# Editing a minibinder against a Bradyrhizobium excisionase-family protein

The target is a DNA binding domain-containing protein of the excisionase family from Bradyrhizobium, or possibly one domain of it.

Target sequence: MNEELKTLLSRPTASIPDVDRVCFGLARQASYAAAKNGDIPTIKVGRSLFVPTVALRKILGIEVAA

Starting minibinder, 79 residues: SKNARIFKGMVRNMIKEMKRAVKKGKADSRALTIARMWISLLEVPLKKDPNDKELKKLLKEMKKLLKKLIKIFRKMKKQ

Co-folded model of the target and the binder:
Amino acid sequence: MNEELKTLLSRPTASIPDVDRVCFGLARQASYAAAKNGDIPTIKVGRSLFVPTVALRKILGIEVAA
Amino acid sequence: SKNARIFKGMVRNMIKEMKRAVKKGKADSRALTIARMWISLLEVPLKKDPNDKELKKLLKEMKKLLKKLIKIFRKMKKQ
Repeated sequence: MNEELKTLLSRPTASIPDVDRVCFGLARQASYAAAKNGDIPTIKVGRSLFVPTVALRKILGIEVAA
Repeated sequence: SKNARIFKGMVRNMIKEMKRAVKKGKADSRALTIARMWISLLEVPLKKDPNDKELKKLLKEMKKLLKKLIKIFRKMKKQ
């Protein structure tokens, strides 16, 4: 797993732009599209939308190892 | 499952963008790193469900596109 992904997933939430930058560099707005469709859960923090990293790990198939 | 469907959708979006990058002849080291990350992510569910023909097809396609992106990246560095 690359270091940027590890850092992103170390947080309890990640912003939609950060998820797109780290996971999808080429696939612009993939996370926005999934959020718009309700496929990725989001949390409103202030005026911004964030993704719980637990949900992101489950979707990506990378659970935290013991 | 819902997570498997969402994951496959994300993979298809990544493949779509990789195809766009190949068509434009643009690749950087970050694009290669992200593509390699997705290939590794795809191999995990295939260990759990080796009969998922769609995941096998997606993995094969992404590996093919990565080879093209590596060639593009190397050409861009020479120029």

The site has a nonpolar middle formed by the target's Cys23, Phe24, Leu26, Ile59 and Leu60, and also includes its charged Glu4, Arg21, Arg28 and Asp39. The starting binder meets it with Asn3, Ile6, Phe7, Met10, Met14 and Glu17 from helix 1, and Arg30, Ala31, Ile34, Met37, Trp38 and Leu41 from helix 2.

All structures and outcomes here are computed predictions, and none has been tested experimentally. Each design is built on and compared with the baseline, meaning the best design so far.

## Trp38 to Phe

Changing Trp38 to Phe in helix 2 is predicted to be harmful, so the starting design remains the baseline. Tryptophan rests against the target's Phe24 and Leu60 and hydrogen-bonds to the backbone of its Cys23. With phenylalanine, the binder cannot be placed reliably. The new ring is smaller and lacks the indole NH donor, and either difference could matter.

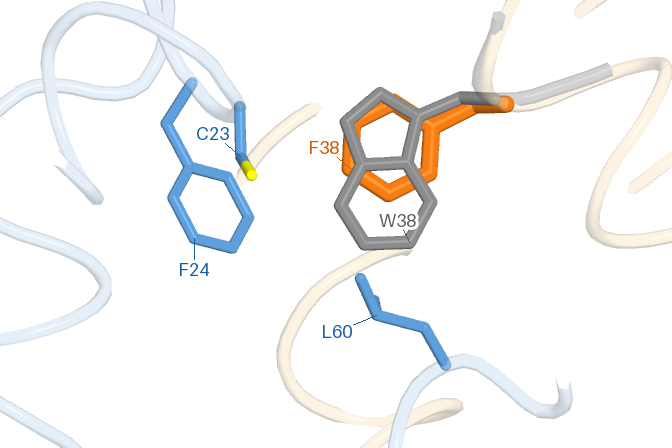
Trp38 to Phe, overlaid on the earlier pose, with the old side chain gray, the new one orange and target Cys23, Phe24 and Leu60 blue. Throughout, dashed lines are the polar contacts of just the one model drawn; the discussion ignores those that don't recur across predictions.

## Arg30 to Phe

With Arg30 to Phe in helix 2, predicted affinity decreases, and the edit is dropped. Arginine forms a salt bridge with target Glu4 and a hydrogen bond to the backbone of target Arg21, despite that residue's positive charge. Phenylalanine can make neither interaction, which may explain why the modelled complex becomes uncertain.

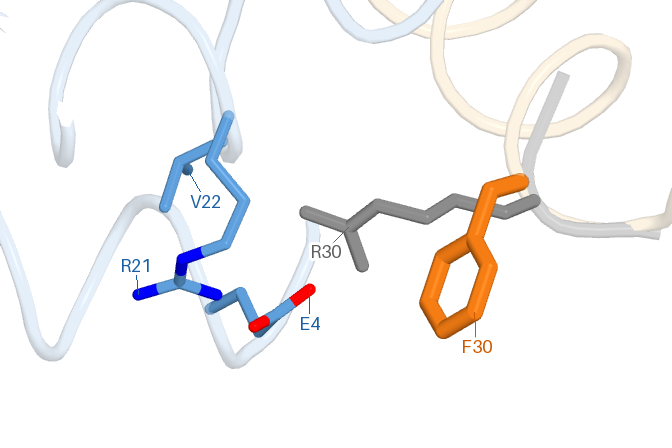
Arg30 to Phe, overlaid on the earlier pose, beside target Glu4, Arg21 and Val22.

## Glu17 to Trp

The predicted effect of Glu17 to Trp in helix 1 is negative, so glutamate stays. It lies against the target's loop residues Leu26 and Ala27, whereas the tryptophan design has no dependable binding geometry. A bulky ring may be hard to accommodate beside this loop.

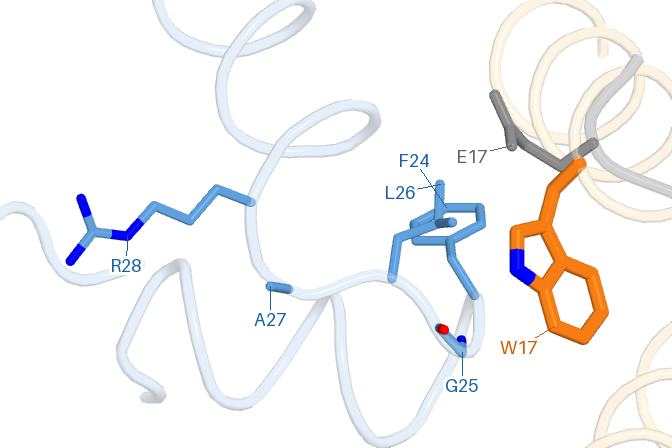
Glu17 to Trp beside the target stretch from Phe24 to Arg28.

## Leu41 to Ala

Leu41 to Ala, in helix 2, makes the design less likely to bind, by the model, and is not kept. Leucine reaches the target's Leu60 and Ile62. Alanine's methyl group is probably too short to cover these nonpolar side chains, though the new complex is too uncertain to show this.

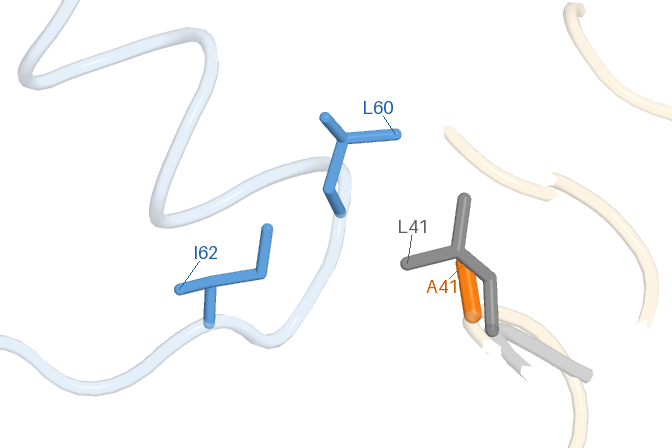
Leu41 to Ala with target Leu60 and Ile62.

## Asn13 to Ile

Predicted affinity increases greatly with Asn13 to Ile in helix 1, and this design becomes the baseline. Asparagine only grazes the target's Ala27 and Ala30, while isoleucine settles against its Phe24. Elsewhere, binder Met10 gains target Leu60, binder Glu17 leaves target Ala27, and binder Arg30 stops packing against target Arg21. The likely benefit is that a hydrophobic side chain buries the Phe24 ring better than a polar amide does.

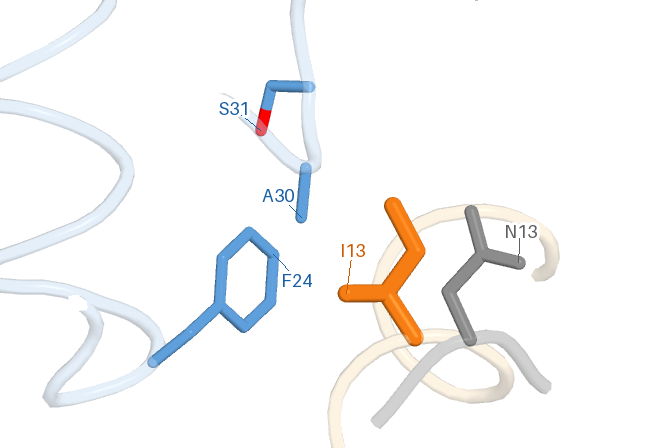
Asn13 to Ile with target Phe24, Ala30 and Ser31.

## Gly9 to Ile and Val44 to Lys

Together, Gly9 to Ile and Val44 to Lys are predicted to be helpful, and both enter the baseline. In helix 1, glycine has no consistent partner, while isoleucine reaches target Asp39. In helix 2, valine just brushes target Gly61, while the longer lysine hydrogen-bonds to its backbone. Replacing glycine may also steady the helix, but the contributions of the two edits cannot be separated.

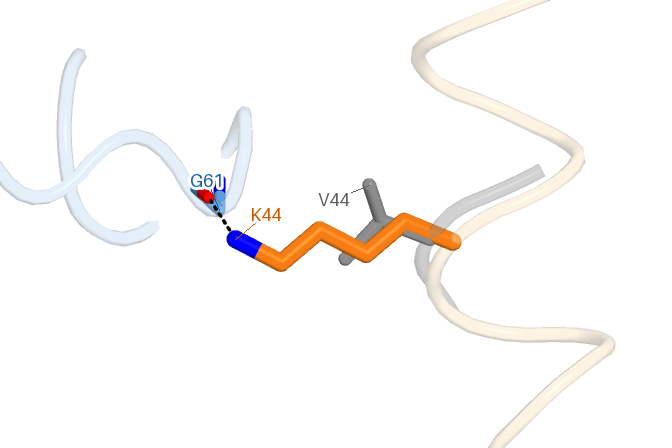
Val44 to Lys beside target Gly61.

## Asn3 to Asp

Asn3 to Asp, early in helix 1, leaves predicted affinity about the same, and the baseline keeps asparagine. Both side chains lie against target Ile59. They are similar in size and shape, so this contact seems indifferent to the added charge.

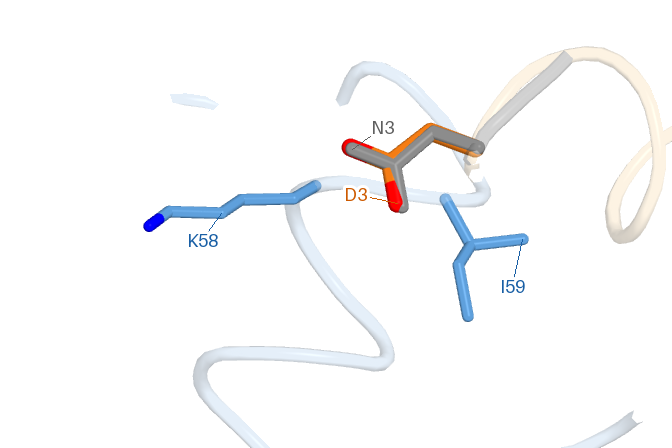
Asn3 to Asp with target Lys58 and Ile59.

## Ile13 to Tyr

Ile13 to Tyr has a negative predicted effect and is set aside. Tyrosine still touches target Phe24, but target Arg28 loses its salt bridge with binder Glu17 and is no longer near the like-charged binder Arg20. The larger ring may disturb the fit along this loop, suggesting that shape matters as well as contact with Phe24.

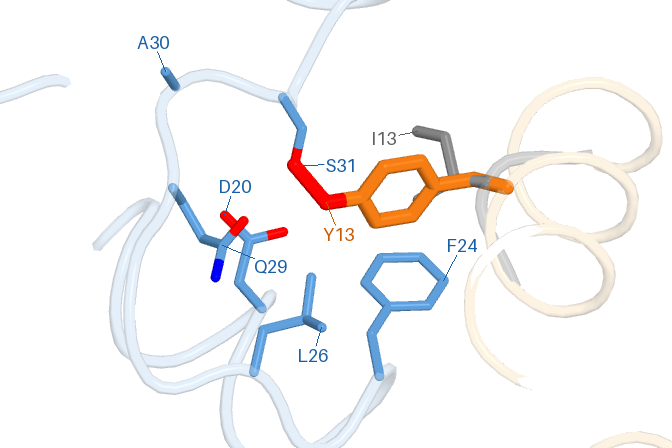
Ile13 to Tyr among target Asp20, Phe24, Leu26, Gln29, Ala30 and Ser31.

## Met10 to Leu and Trp38 to Asn

Combining Met10 to Leu with Trp38 to Asn is predicted to be very harmful, and neither is carried forward. In the baseline, Met10 in helix 1 fits against the target's Phe24, Leu56 and Leu60, while Trp38 covers Phe24 and Leu60 from helix 2. No trustworthy complex emerges after the edits. Both alter the same hydrophobic core, so either could be responsible.

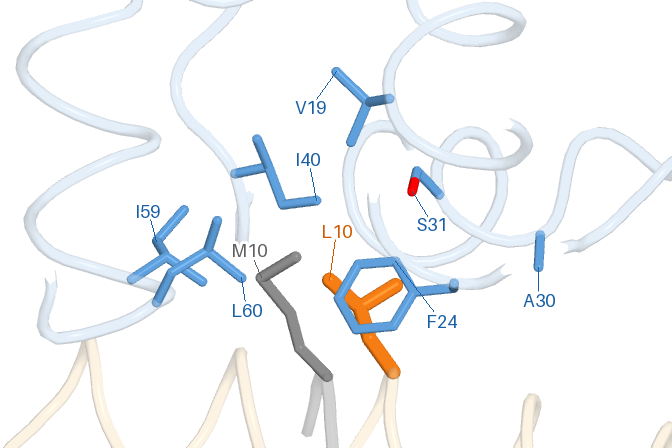
Met10 to Leu with target residues including Val19, Phe24, Ile40, Ile59 and Leu60.

## Trp38 to Ile

With Trp38 to Ile, predicted affinity decreases sharply, so tryptophan stays. The model no longer settles on a placement for the binder. Isoleucine is nonpolar, but its side chain cannot hydrogen-bond to target Cys23 and offers less surface to target Phe24 and Leu60. Taken with the phenylalanine design, this suggests that hydrophobicity alone is insufficient here.

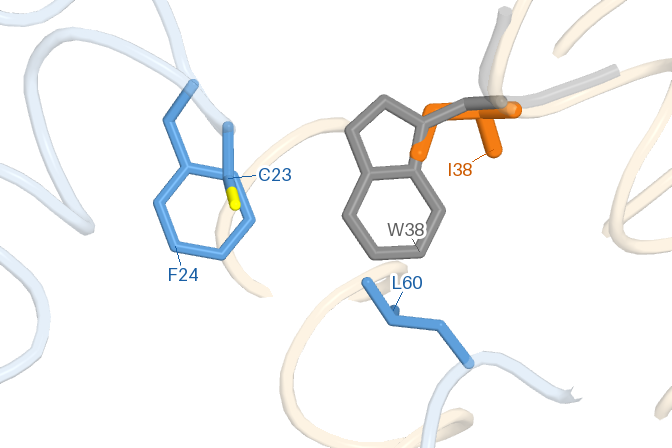
Trp38 to Ile, overlaid on the earlier pose, with target Cys23, Phe24 and Leu60.

## Leu41 to Arg

By the model, Leu41 to Arg makes binding less likely, and the baseline is unchanged. Arginine trades leucine's packing against target Leu60 and Ile62 for a hydrogen bond to the Leu60 backbone. The binder's Phe7 and Met10 also lose Leu60, and its Ile6 shifts from target Asp39 to Pro41. The polar bond apparently does not repay the lost nonpolar burial.

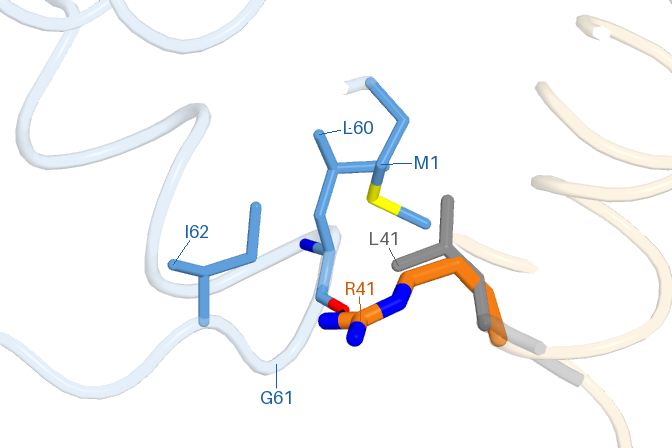
Leu41 to Arg with target Met1, Leu60, Gly61 and Ile62.

## Phe7 to Ala

The predicted effect of Phe7 to Ala in helix 1 is strongly negative, and the edit is discarded. The phenyl ring lies across the target's Ile59 and Leu60, and without it the binder's position is in doubt. Alanine probably leaves much of this hydrophobic patch uncovered.

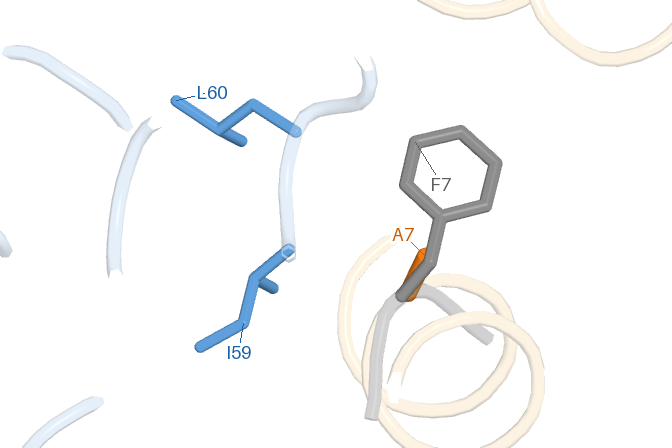
Phe7 to Ala with target Ile59 and Leu60.

## Met10 to Val

Met10 to Val is predicted to be very harmful, so methionine remains. Its long, flexible chain reaches the target's Phe24, Leu56 and Leu60, whereas the valine design yields no reliable complex. Valine is shorter, branches close to the backbone and is less suited to helices, so it plausibly cannot fill the same space.

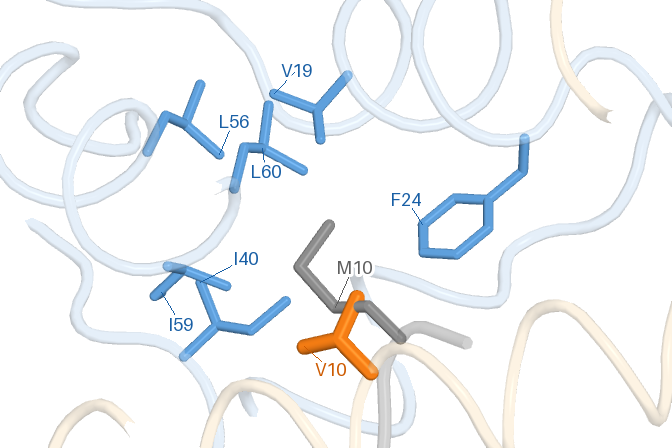
Met10 to Val among target Val19, Phe24, Ile40, Leu56, Ile59 and Leu60.

## Glu17 to Leu

Predicted affinity decreases with Glu17 to Leu, which is not adopted. Leucine keeps the contact with target Leu26 and adds target Phe24, but gives up the salt bridge to target Arg28. Binder Arg20 also ends up farther from Arg28. Since tryptophan fares poorly here too, this position may prefer a polar side chain to extra nonpolar surface.

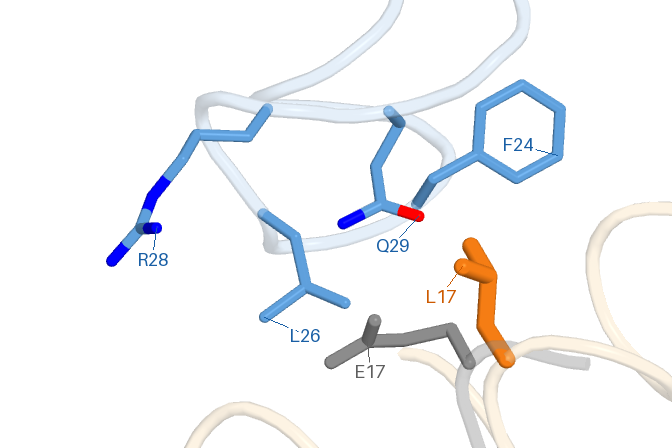
Glu17 to Leu with target Phe24, Leu26, Arg28 and Gln29.

## Ile9 to His

Ile9 to His is predicted to be harmless but brings no clear gain, so isoleucine stays. Histidine touches target Ala34 in place of Asp39, suggesting a tolerant position. The salt bridge between binder Glu17 and target Arg28 also disappears at no evident cost, a reason not to blame earlier losses on that bridge alone.

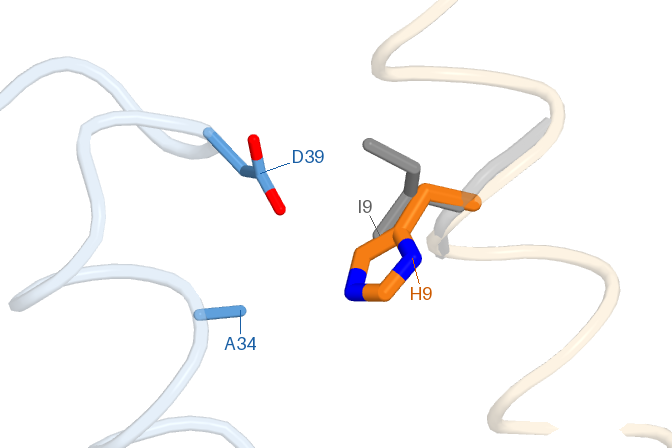
Ile9 to His with target Ala34 and Asp39.

## Ile13 to Thr and Ile34 to Phe

The design carrying Ile13 to Thr and Ile34 to Phe is far less likely to bind, by the model, and both edits are dropped. Threonine still meets target Phe24, and in helix 2 phenylalanine extends from Phe24 to the target's Val22, Cys23 and Gly25. Binder Met37 moves from target Leu5 to Cys23, and binder Leu41 loses target Leu60. Poorer burial by threonine or displacement of helix 2 by the ring could each contribute, so broader contact need not mean a better fit.

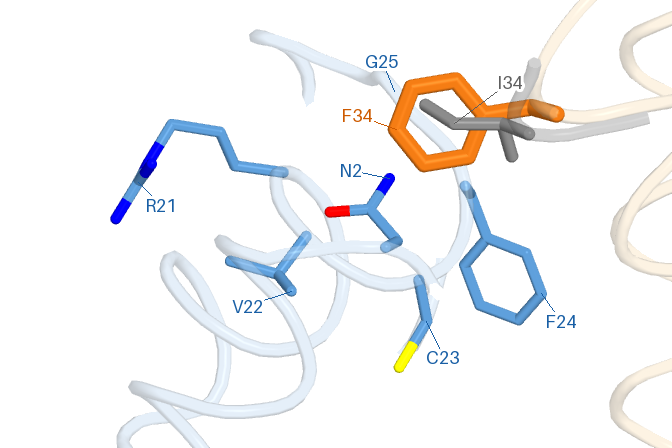
Ile34 to Phe with target Asn2 and the stretch from Arg21 to Gly25.

## Ile6 to Ala

Ile6 to Ala in helix 1 has a positive predicted effect and joins the baseline. Isoleucine touches the target's Asp39, Ile40 and Ile59. Alanine keeps only Ile59, while binder Met10 gains target Cys23. A small, helix-favoring residue may let its neighbors seat better, although the contacts alone do not establish why.

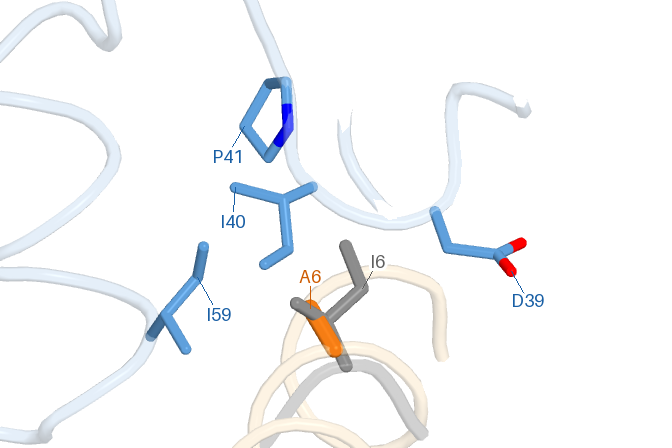
Ile6 to Ala with target Asp39, Ile40, Pro41 and Ile59.

## Phe7 to Asp and Glu17 to Lys

Predicted affinity decreases steeply when Phe7 to Asp accompanies Glu17 to Lys, and neither is kept. The model finds no convincing arrangement of the two chains. Aspartate puts a charge where the ring covered target Ile59 and Leu60, and lysine replaces the partner of target Arg28 with a like charge. Both look unfavorable, but their shares are unknown.

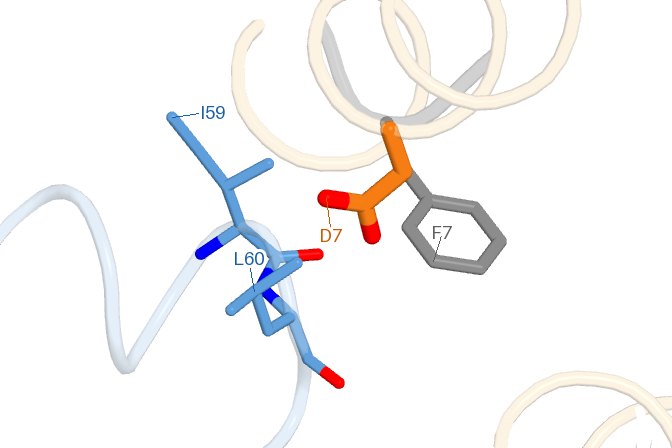
Phe7 to Asp, overlaid on the earlier pose, with target Ile59 and Leu60.

## Arg5 to Tyr and Leu41 to Phe

The joint predicted effect of Arg5 to Tyr and Leu41 to Phe is about neutral, so the baseline stands. In helix 1, tyrosine leans on target Asp39 where arginine made a salt bridge. Phenylalanine keeps target Leu60 and Ile62 and adds target Leu5, while binder Met10 loses target Cys23 and Leu60. Each edit may be tolerated, or their effects may cancel.

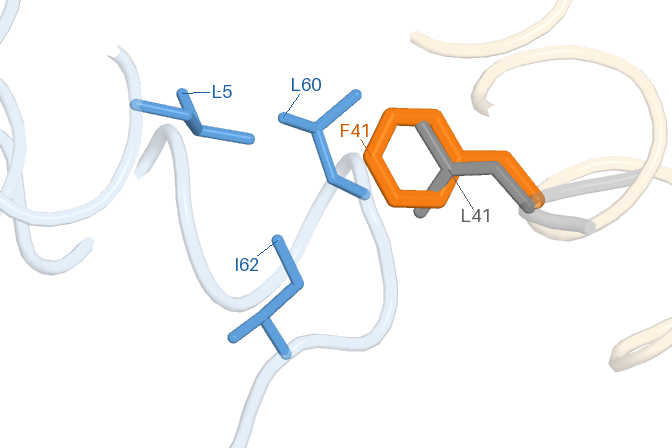
Leu41 to Phe with target Leu5, Leu60 and Ile62.

## The resulting design

The best design overall carries Ile6 to Ala, Gly9 to Ile, Asn13 to Ile and Val44 to Lys. By the model, it is far more likely to bind than the start, and its interface is predicted with confidence.

Final sequence: SKNARAFKIMVRIMIKEMKRAVKKGKADSRALTIARMWISLLEKPLKKDPNDKELKKLLKEMKKLLKKLIKIFRKMKKQ

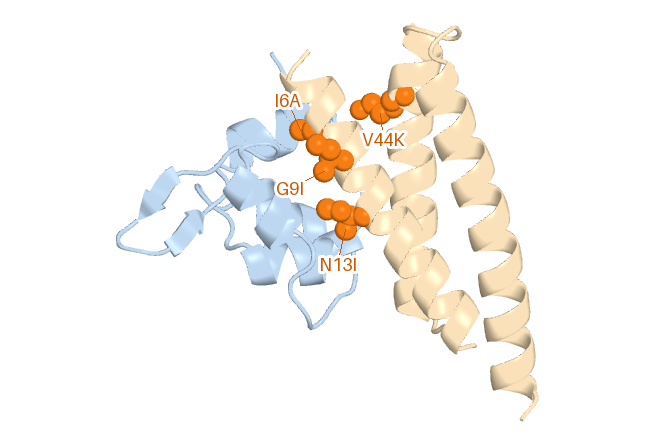
The whole final complex, with the target pale blue, the binder pale orange and side chains that differ from the start as orange spheres.

## What this target wants from a binder

The predictions favor a closely fitted hydrophobic core over the target's Phe24, Ile59 and Leu60. On the binder, that means an aromatic ring at position 7, a long, flexible methionine at 10 and a compact nonpolar isoleucine at 13. Position 38 does best with tryptophan, which also hydrogen-bonds to the backbone of target Cys23, and position 41 with a sizeable nonpolar residue such as leucine.

Around that core, the predictions favor binder Arg30 facing target Glu4, binder Glu17 beside target Leu26 and Arg28, and a small residue at binder position 6. The binder's Ile9 and Lys44 are favored as a pair, and its positions 3 and 9 tolerate the alternatives aspartate and histidine, respectively.

The edits to avoid, by the model, are those that shrink the core side chains, put charge among them, enlarge position 13 to tyrosine, or replace the binder's Glu17 or Arg30 with hydrophobic bulk.